The target is an Agenet-like domain-containing protein from Pseudomonadota.

Target sequence: MKSKIFLAAGILAALVTSASAQTVGDWVLGNYKGGAYWFPGVVEKTGNGTVTVVYDDGDRETVGLTAVRPYDWMIGMKVECNFQGQGNWYPGTISALAGETIGIAYDDGDKETTKTGRCRSR

Starting nanobody (VHH), numbered sequentially along the chain: EVQLQASGGGLVQAGGSLRLSCAASGSISSILTMAWYRQSPGKERELVAKSSDGGIIYADSVKGRFTISNDAAKNTVDLQMNSLKPEDTAVYYCNAFLRRYVGGRVVFEDVWGQGTQVTVSS

Predicted complex (target, then binder):
């Protein structure tokens, strides 16, 4: 039978992506306080089955590996952003991304250039 | 490098008000958060208020009495302290939490201003 040929070689390349999410000094998406949203953060320290993530507000969390995932934002993805930093979060699409600077085309037609830390994903 | 200059302390009667000011200079684009801490004799330094793009956090003991605010034109963060109590007596410190890139990796740093004494007499 030709089960899953697979995949084996091409899919084992997926193991590479999980390793990069835990390197000290690299960006990740962290599940901030176990809530519904994932925020950009930086790996400050790794432990035995844990990762310490520092967010833009200076908060740190030491969490299990299921609470971090690769920082994979790119142009065309949907996010929610804190428009003008005023505390209200609106859905939009990433229109530009360079380092920590992110451009957003909001669903209501507004546009903004802001910081990645003002945005979150589910 | 970032430098912080704090001012505005003094002696005040219980129930009175003071305003502390902290001015940041230098590589201020690296600043993620600005905060006020305080330290009473024999105690550990504790957070009073923190301001970031993610919002404002107050210690429970000062909520409703203290207000942190920013002046972007002057790169300052102020702490308005109302309804002061003798237990608010402490040295108050301004803090900036920085995120910098060194060799392509993120490094975090805390910068502290000089302390300013606040004394609340009963």
């Amino acid at each position: 039978m030709k089960s899953k040929i697979f995949l084996a070689a091409g899919i084992l390349a997926a193991l590479v992506t999980s390793a990069s999410a835990q390197t000290v000094g690299d960006w990740v998406l962290g599940n901030y306080k176990g809530g519904a949203y994932w925020f950009p953060g930086v790996v400050e320290k790794t432990g035995n089955g844990t990762v310490t993530v520092v967010y833009d507000d200076g908060d740190r969390e030491t969490v299990g590996l299921t609470a971090v995932r690769p920082y994979d934002w790119m142009i065309g993805m949907k996010v929610e952003c804190n428009f003008q930093g005023q505390g209200n979060w609106y859905p939009g699409t990433i229109s530009a991304l360079a380092g920590e600077t992110i451009g957003i085309a909001y669903d209501d037609g507004d546009k903004e250039t802001t910081k990645t830390g003002r945005c979150r994903s589910r | 490098e970032v430098q912080l200059q704090a001012s505005g302390g003094g002696l005040v009667q219980a129930g009175g008000s003071l305003r502390l000011s902290c001015a940041a200079s230098g590589s201020i684009s690296s600043i993620l958060t600005m905060a006020w801490y305080r330290q009473s004799p024999g105690k550990e330094r504790e957070l009073v208020a923190k301001s970031s793009d993610g919002g404002i956090i107050y210690a429970d003991s000062v909520k409703g009495r203290f207000t942190i605010s920013n002046d972007a034109a002057k790169n300052t963060v102020d702490l308005q302290m109302n309804s002061l109590k003798p237990e608010d007596t402490a040295v108050y410190y301004c803090n900036a939490f920085l995120r910098r890139y060194v060799g392509g990796r993120v490094v975090f740093e805390d910068v502290w201003g000089q302390g300013t004494q606040v004394t609340v007499s009963s």

All structures and binding outcomes here come from prediction rather than experiment.

## Trial 1: G54T

The first substitution, G54T, adds a side chain at the binder's Gly54, a CDR2 residue with no consistent target contact. Predicted affinity is higher, and this variant becomes the reference, the design on which further substitutions are made and judged. Thr54 only grazes the target's Asp57, so the contacts in this model do little to explain the gain.

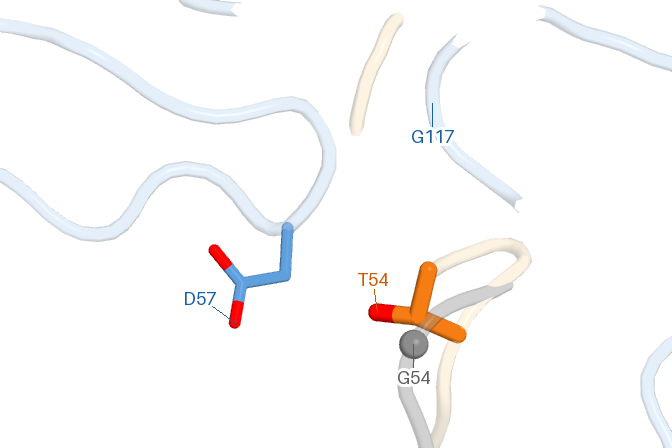
G54T near target Asp57 and Gly117, with the old residue in gray, the new one in orange and the target's residues in blue. Only one of the repeated predictions is pictured each time, with dashes for its possible hydrogen bonds; the text counts only contacts that most of the models share.

## Trial 2: L32K and F108L

L32K replaces a CDR1 leucine lying against the target's Asp56, while F108L removes a CDR3 ring resting on target Val42, Glu44 and Val54. The pair brings a large predicted loss and is dropped. The nanobody can no longer be placed reliably on the target. Leucine may cover the valines less well than a ring does, but either substitution could be responsible.

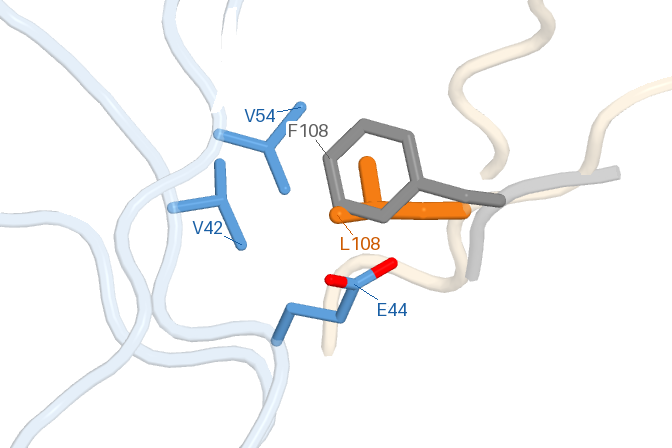
F108L beside target Val42, Glu44 and Val54.

## Trial 3: F108Y

F108Y adds a hydroxyl to the binder ring that meets target Val42, Glu44 and Val54. Predicted affinity is much lower, so Phe108 stays. No dependable binding mode emerges, which leaves it unclear why this version of the loop responds so strongly to a small addition.

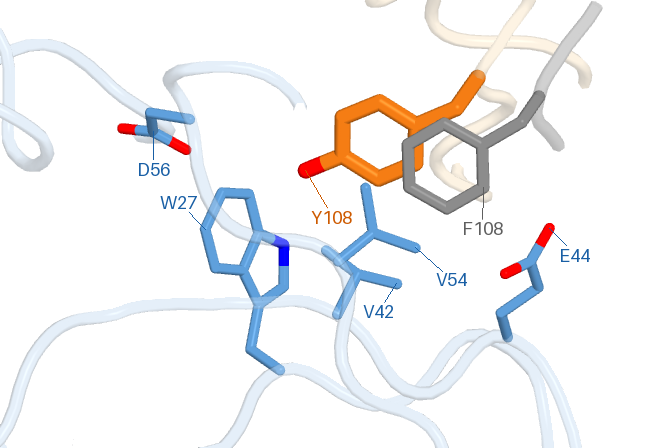
F108Y with target Trp27, Val42, Glu44, Val54 and Asp56.

## Trial 4: Y101W and V106P

Y101W and V106P both alter CDR3. The binder's Tyr101 hydrogen-bonds to target Trp27 and Glu100. Its Val106 touches target Gly25 and Val42 and shares a backbone hydrogen bond with that glycine. The combination is computed to be favorable, and both substitutions enter the reference.

Trp101 lies against target Gly25, Trp27 and Val42, and Pro106 against Val24, Gly25 and Val42. Elsewhere, binder Arg105 loses its contact with target Gly25 and its salt bridge to Asp26, while binder Asp53 gains contacts with target Asn82, Gly117 and Arg118. Broader nonpolar packing and a stiffer loop may outweigh the lost polar bonds, though neither substitution can be credited alone.

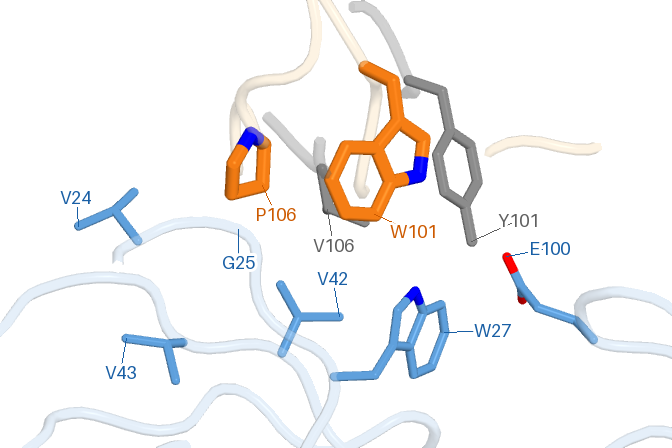
Y101W and V106P among target Val24, Gly25, Trp27, Val42 and Glu100.

## Trial 5: T33L and R99K

T33L changes a CDR1 threonine that brushes target Asp57 and Gly58. R99K changes a CDR3 arginine that lies on target Trp27 and Val42 and forms salt bridges with Asp56 and Glu100. Together they are predicted to be very harmful, leaving no convincing complex, and neither is kept. Lysine retains the charge but lacks arginine's flat, branched tip, a plausible cause that cannot be separated from the effect of Leu33.

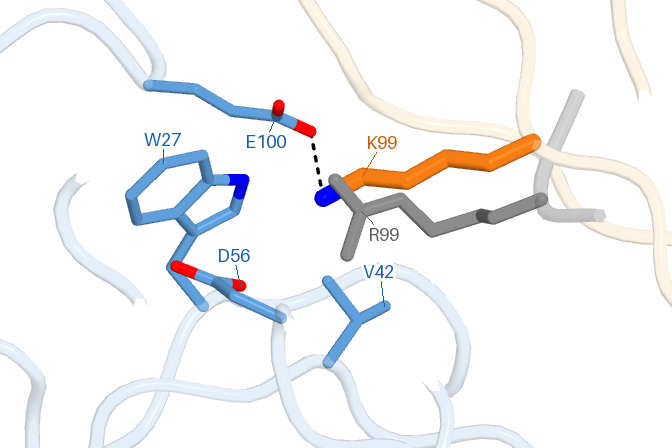
R99K amid target Trp27, Val42, Asp56 and Glu100.

## Trial 6: R99H

R99H replaces only the binder arginine that spans target Asp56 and Glu100. The result is a large predicted loss, and Arg99 remains. The model finds no trustworthy placement for the variant. Histidine is shorter and mostly neutral, so it probably cannot reach and balance these acidic groups.

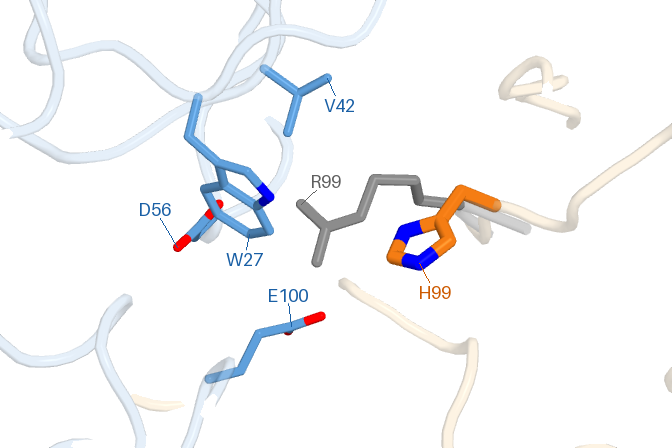
R99H laid onto the reference's pose, with target Trp27, Val42, Asp56 and Glu100.

## Trial 7: K50H and D53Q

K50H and D53Q exchange charged CDR2 residues. Binder Lys50 pairs with target Asp59, and binder Asp53 pairs with target Lys115 and Arg118 while also contacting Asn82 and Gly117. This is computed to be strongly unfavorable, and the reference stands. The bound arrangement becomes uncertain. Lost charge complementarity is a likely reason, although each position's share is unknown.

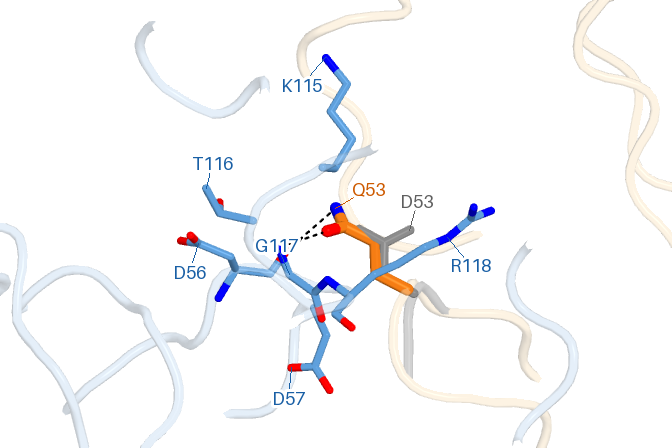
D53Q near target Asp56, Asp57, Lys115, Gly117 and Arg118.

## Trial 8: F108Y

F108Y is now made in the binder carrying Trp101 and Pro106, where Phe108 still touches target Val42, Glu44 and Val54. This time it is predicted to be helpful, and Tyr108 joins the reference.

Tyrosine keeps target Glu44 and Val54 but leaves Val42. Binder Phe97 also loses target Val54, and binder Pro106 loses target Val24, so the contacts offer no clear reason for the gain. The contrast with trial 3 suggests that the altered CDR3 accommodates the ring differently: a substitution's effect can depend on its neighbors.

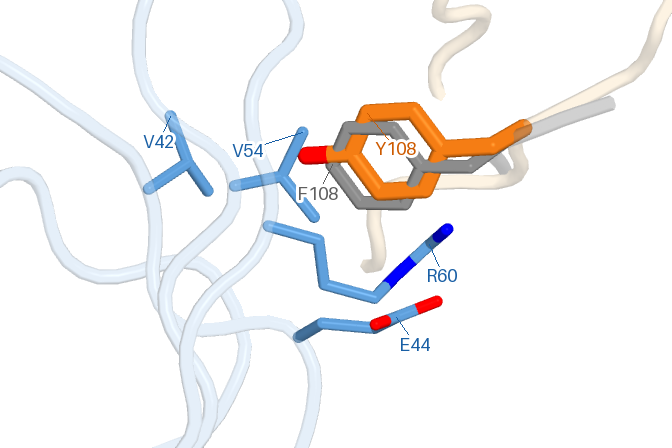
F108Y beside target Val42, Glu44, Val54 and Arg60.

## Trial 9: G55Y and R105H

G55Y puts a ring on a CDR2 glycine that just reaches target Asn82, and R105H replaces a CDR3 arginine touching target Val24. Predicted affinity is far lower, and both are discarded. With no reliable complex to inspect, the cause stays open. Tyrosine might strain a turn that needs glycine, or the lost positive charge might matter near an acidic surface.

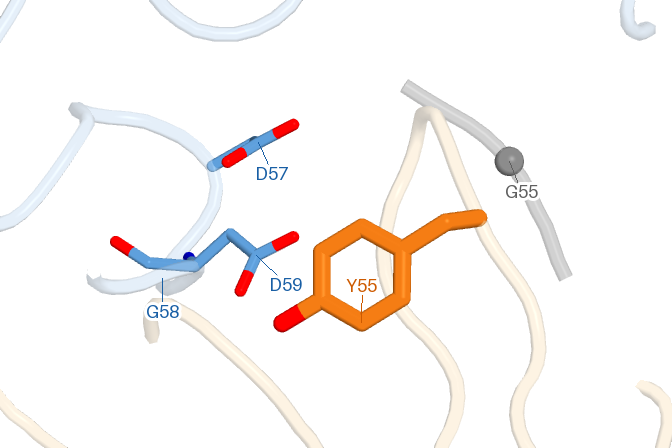
G55Y with target Asp57, Gly58 and Asp59.

## Trial 10: L32W

L32W enlarges the binder's Leu32, which now sits against target Gly58. A large predicted loss follows, so leucine is retained. The variant has no well-defined position on the target, perhaps because an indole is too bulky this close to the target's backbone.

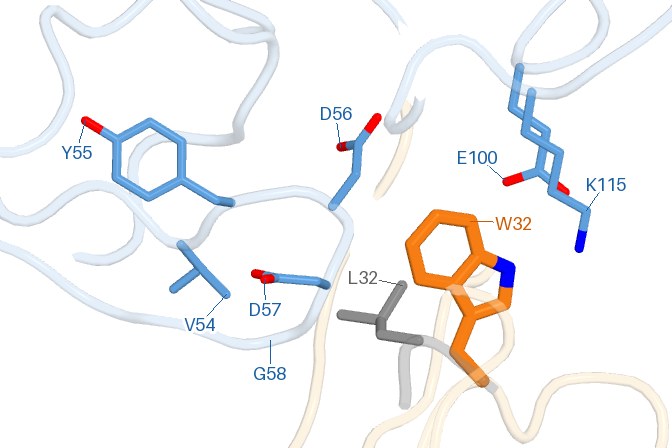
L32W near target Val54 through Gly58, Glu100 and Lys115.

## Trial 11: P106I

P106I swaps the binder proline resting on target Val42 for a branched side chain. It is predicted to be very harmful and is not adopted. No credible binding geometry remains. Isoleucine is also nonpolar, so proline's compact shape or backbone restraint may be what counts in the present loop, even though earlier designs accommodated valine.

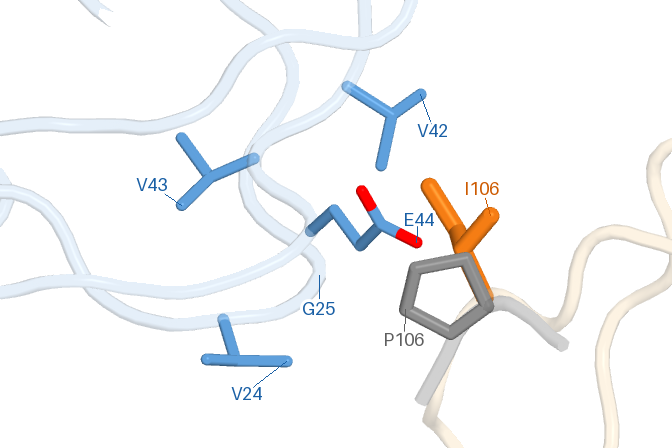
P106I overlaid on the reference's pose, with target Val24, Gly25 and Val42 through Glu44.

## Trial 12: T54A

T54A trims the binder's Thr54, which in the current reference nestles against target Phe39, Asp57 and Trp89 and hydrogen-bonds to that aspartate. Predicted affinity is lower, and threonine stays.

Ala54 still touches target Asp57 and takes over the backbone bond to target Asn82 from binder Asp53, which also loses its salt bridge to target Lys115. Binder Lys50 gains a bond to the target's Asp57 backbone, and binder Phe97 regains target Val54. These apparently do not make up for threonine's hydrogen bond and its fit against the aromatic rings.

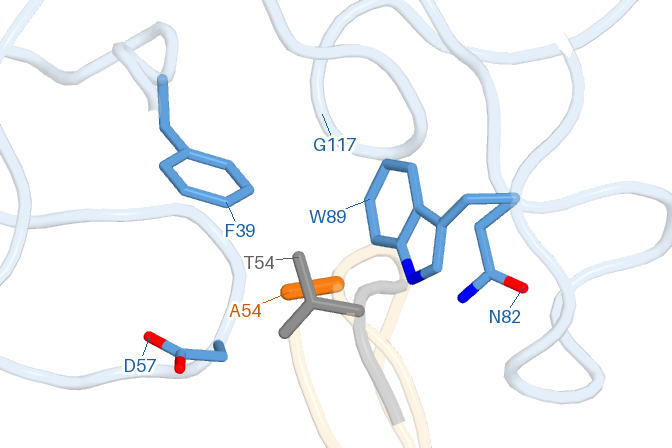
T54A among target Phe39, Asp57, Asn82 and Trp89.

## Trial 13: R99E

R99E reverses the charge of the binder arginine that rests on target Trp27 and Val42 and pairs with Asp56 and Glu100. The reversal is computed to be highly unfavorable, and the reference is unchanged. The prediction settles on no clear complex, as might be expected when a carboxylate is placed among other carboxylates.

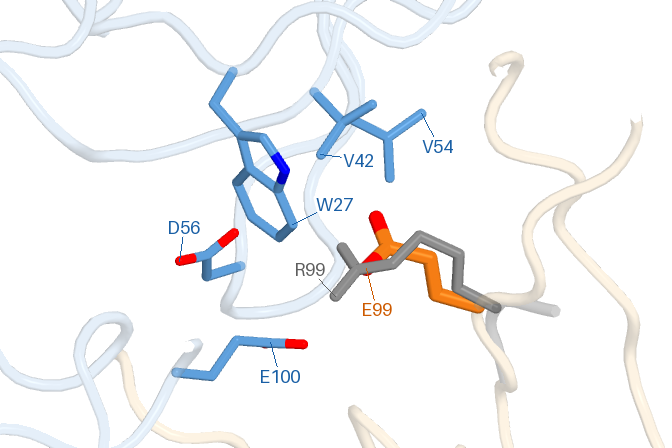
R99E laid onto the reference's pose, with target Trp27, Val42, Asp56 and Glu100.

## Trial 14: T33N and Y108W

T33N changes the binder threonine that skims target Asp57 and Gly58, and Y108W enlarges the ring lying on target Glu44 and Val54. The pair gives a predicted gain and becomes the reference.

Asn33 hydrogen-bonds to the backbone of target Asp57, and Trp108 covers target Val42 as well as Glu44 and Val54. Binder Phe97 and Pro106 recover target Val54 and Val24, respectively, while binder Ser52 leaves target Asp57. The new bond and the wider ring may both contribute, but neither is tested alone.

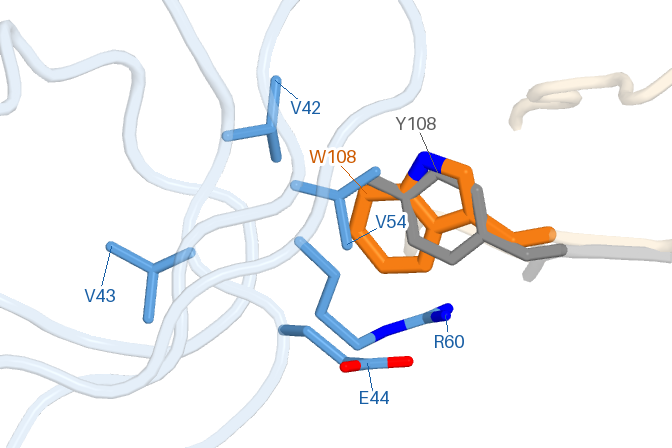
Y108W beside target Val42, Glu44, Val54 and Arg60.

## Trial 15: L32V

L32V shortens the binder leucine that contacts target Gly58. This is predicted to be harmful, and Leu32 is kept. Val32 touches target Asp57 instead, and binder Arg99 loses contact with target Val42. Taken with L32W, the result suggests that leucine's intermediate reach suits this site.

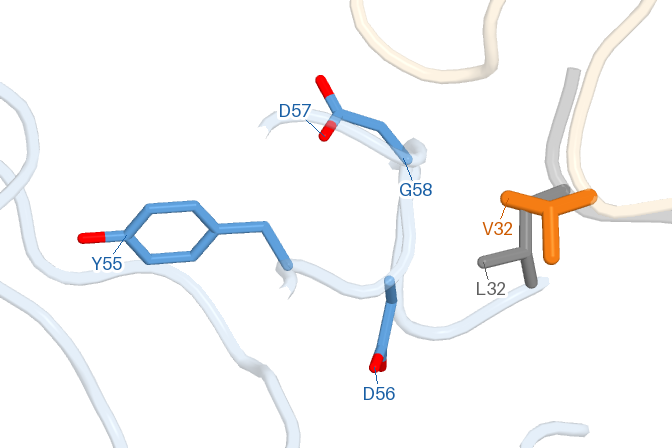
L32V next to target Tyr55 through Gly58.

## Trial 16: T54H

T54H puts an imidazole in place of the binder threonine that meets target Phe39, Asp57 and Trp89. Predicted affinity is much lower, so the reference keeps Thr54.

His54 contacts the target's Tyr32, Phe39, Tyr55, Asp57 and Asp59, with hydrogen bonds to the aspartates, but no longer touches Trp89. Binder Leu32, Lys50 and Ser52 also gain contacts with those aspartates. However, binder Asp53 loses its salt bridge to target Lys115, and CDR3 draws away from target Gly25 and Val24. The larger residue may shift the whole nanobody, so added local contacts need not mean a better interface.

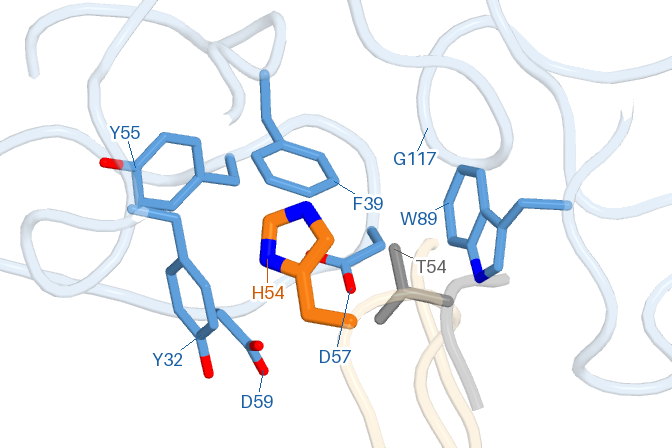
T54H among target Tyr32, Phe39, Tyr55, Asp57, Asp59 and Trp89.

## The final design and what the predictions favor

The best design is the reference from trial 14, carrying T33N, G54T, Y101W, V106P and F108W. Its predicted affinity is far higher than that of the starting nanobody, and its interface is modelled with confidence.

Final sequence: EVQLQASGGGLVQAGGSLRLSCAASGSISSILNMAWYRQSPGKERELVAKSSDTGIIYADSVKGRFTISNDAAKNTVDLQMNSLKPEDTAVYYCNAFLRRWVGGRPVWEDVWGQGTQVTVSS

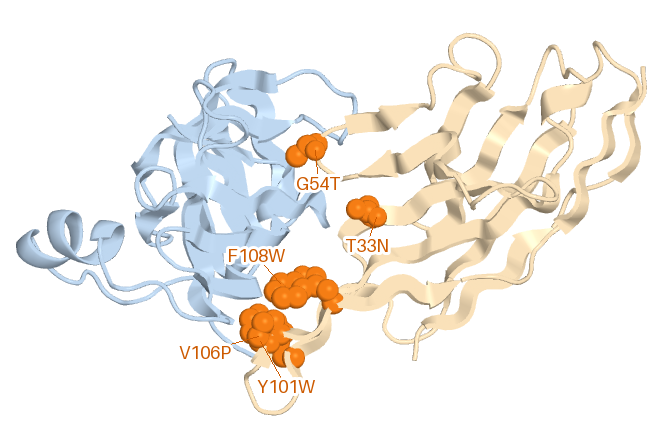
The final complex, with the target in pale blue, the binder in pale orange and side chains that differ from the start as orange spheres.

In CDR3, the predictions favor arginine at position 99, where it pairs with target Asp56 and Glu100 while lying on Trp27 and Val42. Around it they favor rings: binder Phe97, Trp101, Pro106 and Trp108 cover a largely nonpolar target surface that includes Val24, Gly25, Trp27, Val42 and Val54. The tryptophans and proline arrived in paired substitutions, and the preference at position 108 depends on the rest of the loop.

Near target Asp57 and Gly58, modest side chains fare best: leucine at binder position 32, a hydrogen-bonding asparagine at 33 (tested only in a pair), and threonine at 54, which also meets target Phe39 and Trp89. Binder Asp53 supplies a negative charge for target Lys115 and Arg118.

The predictions argue against shortening Arg99 or reversing its charge, removing the charges at binder positions 50 and 53 together, and combining G55Y with R105H. They also disfavor exchanging Pro106 for isoleucine, and both the larger and the smaller side chains tried in place of Leu32 and Thr54.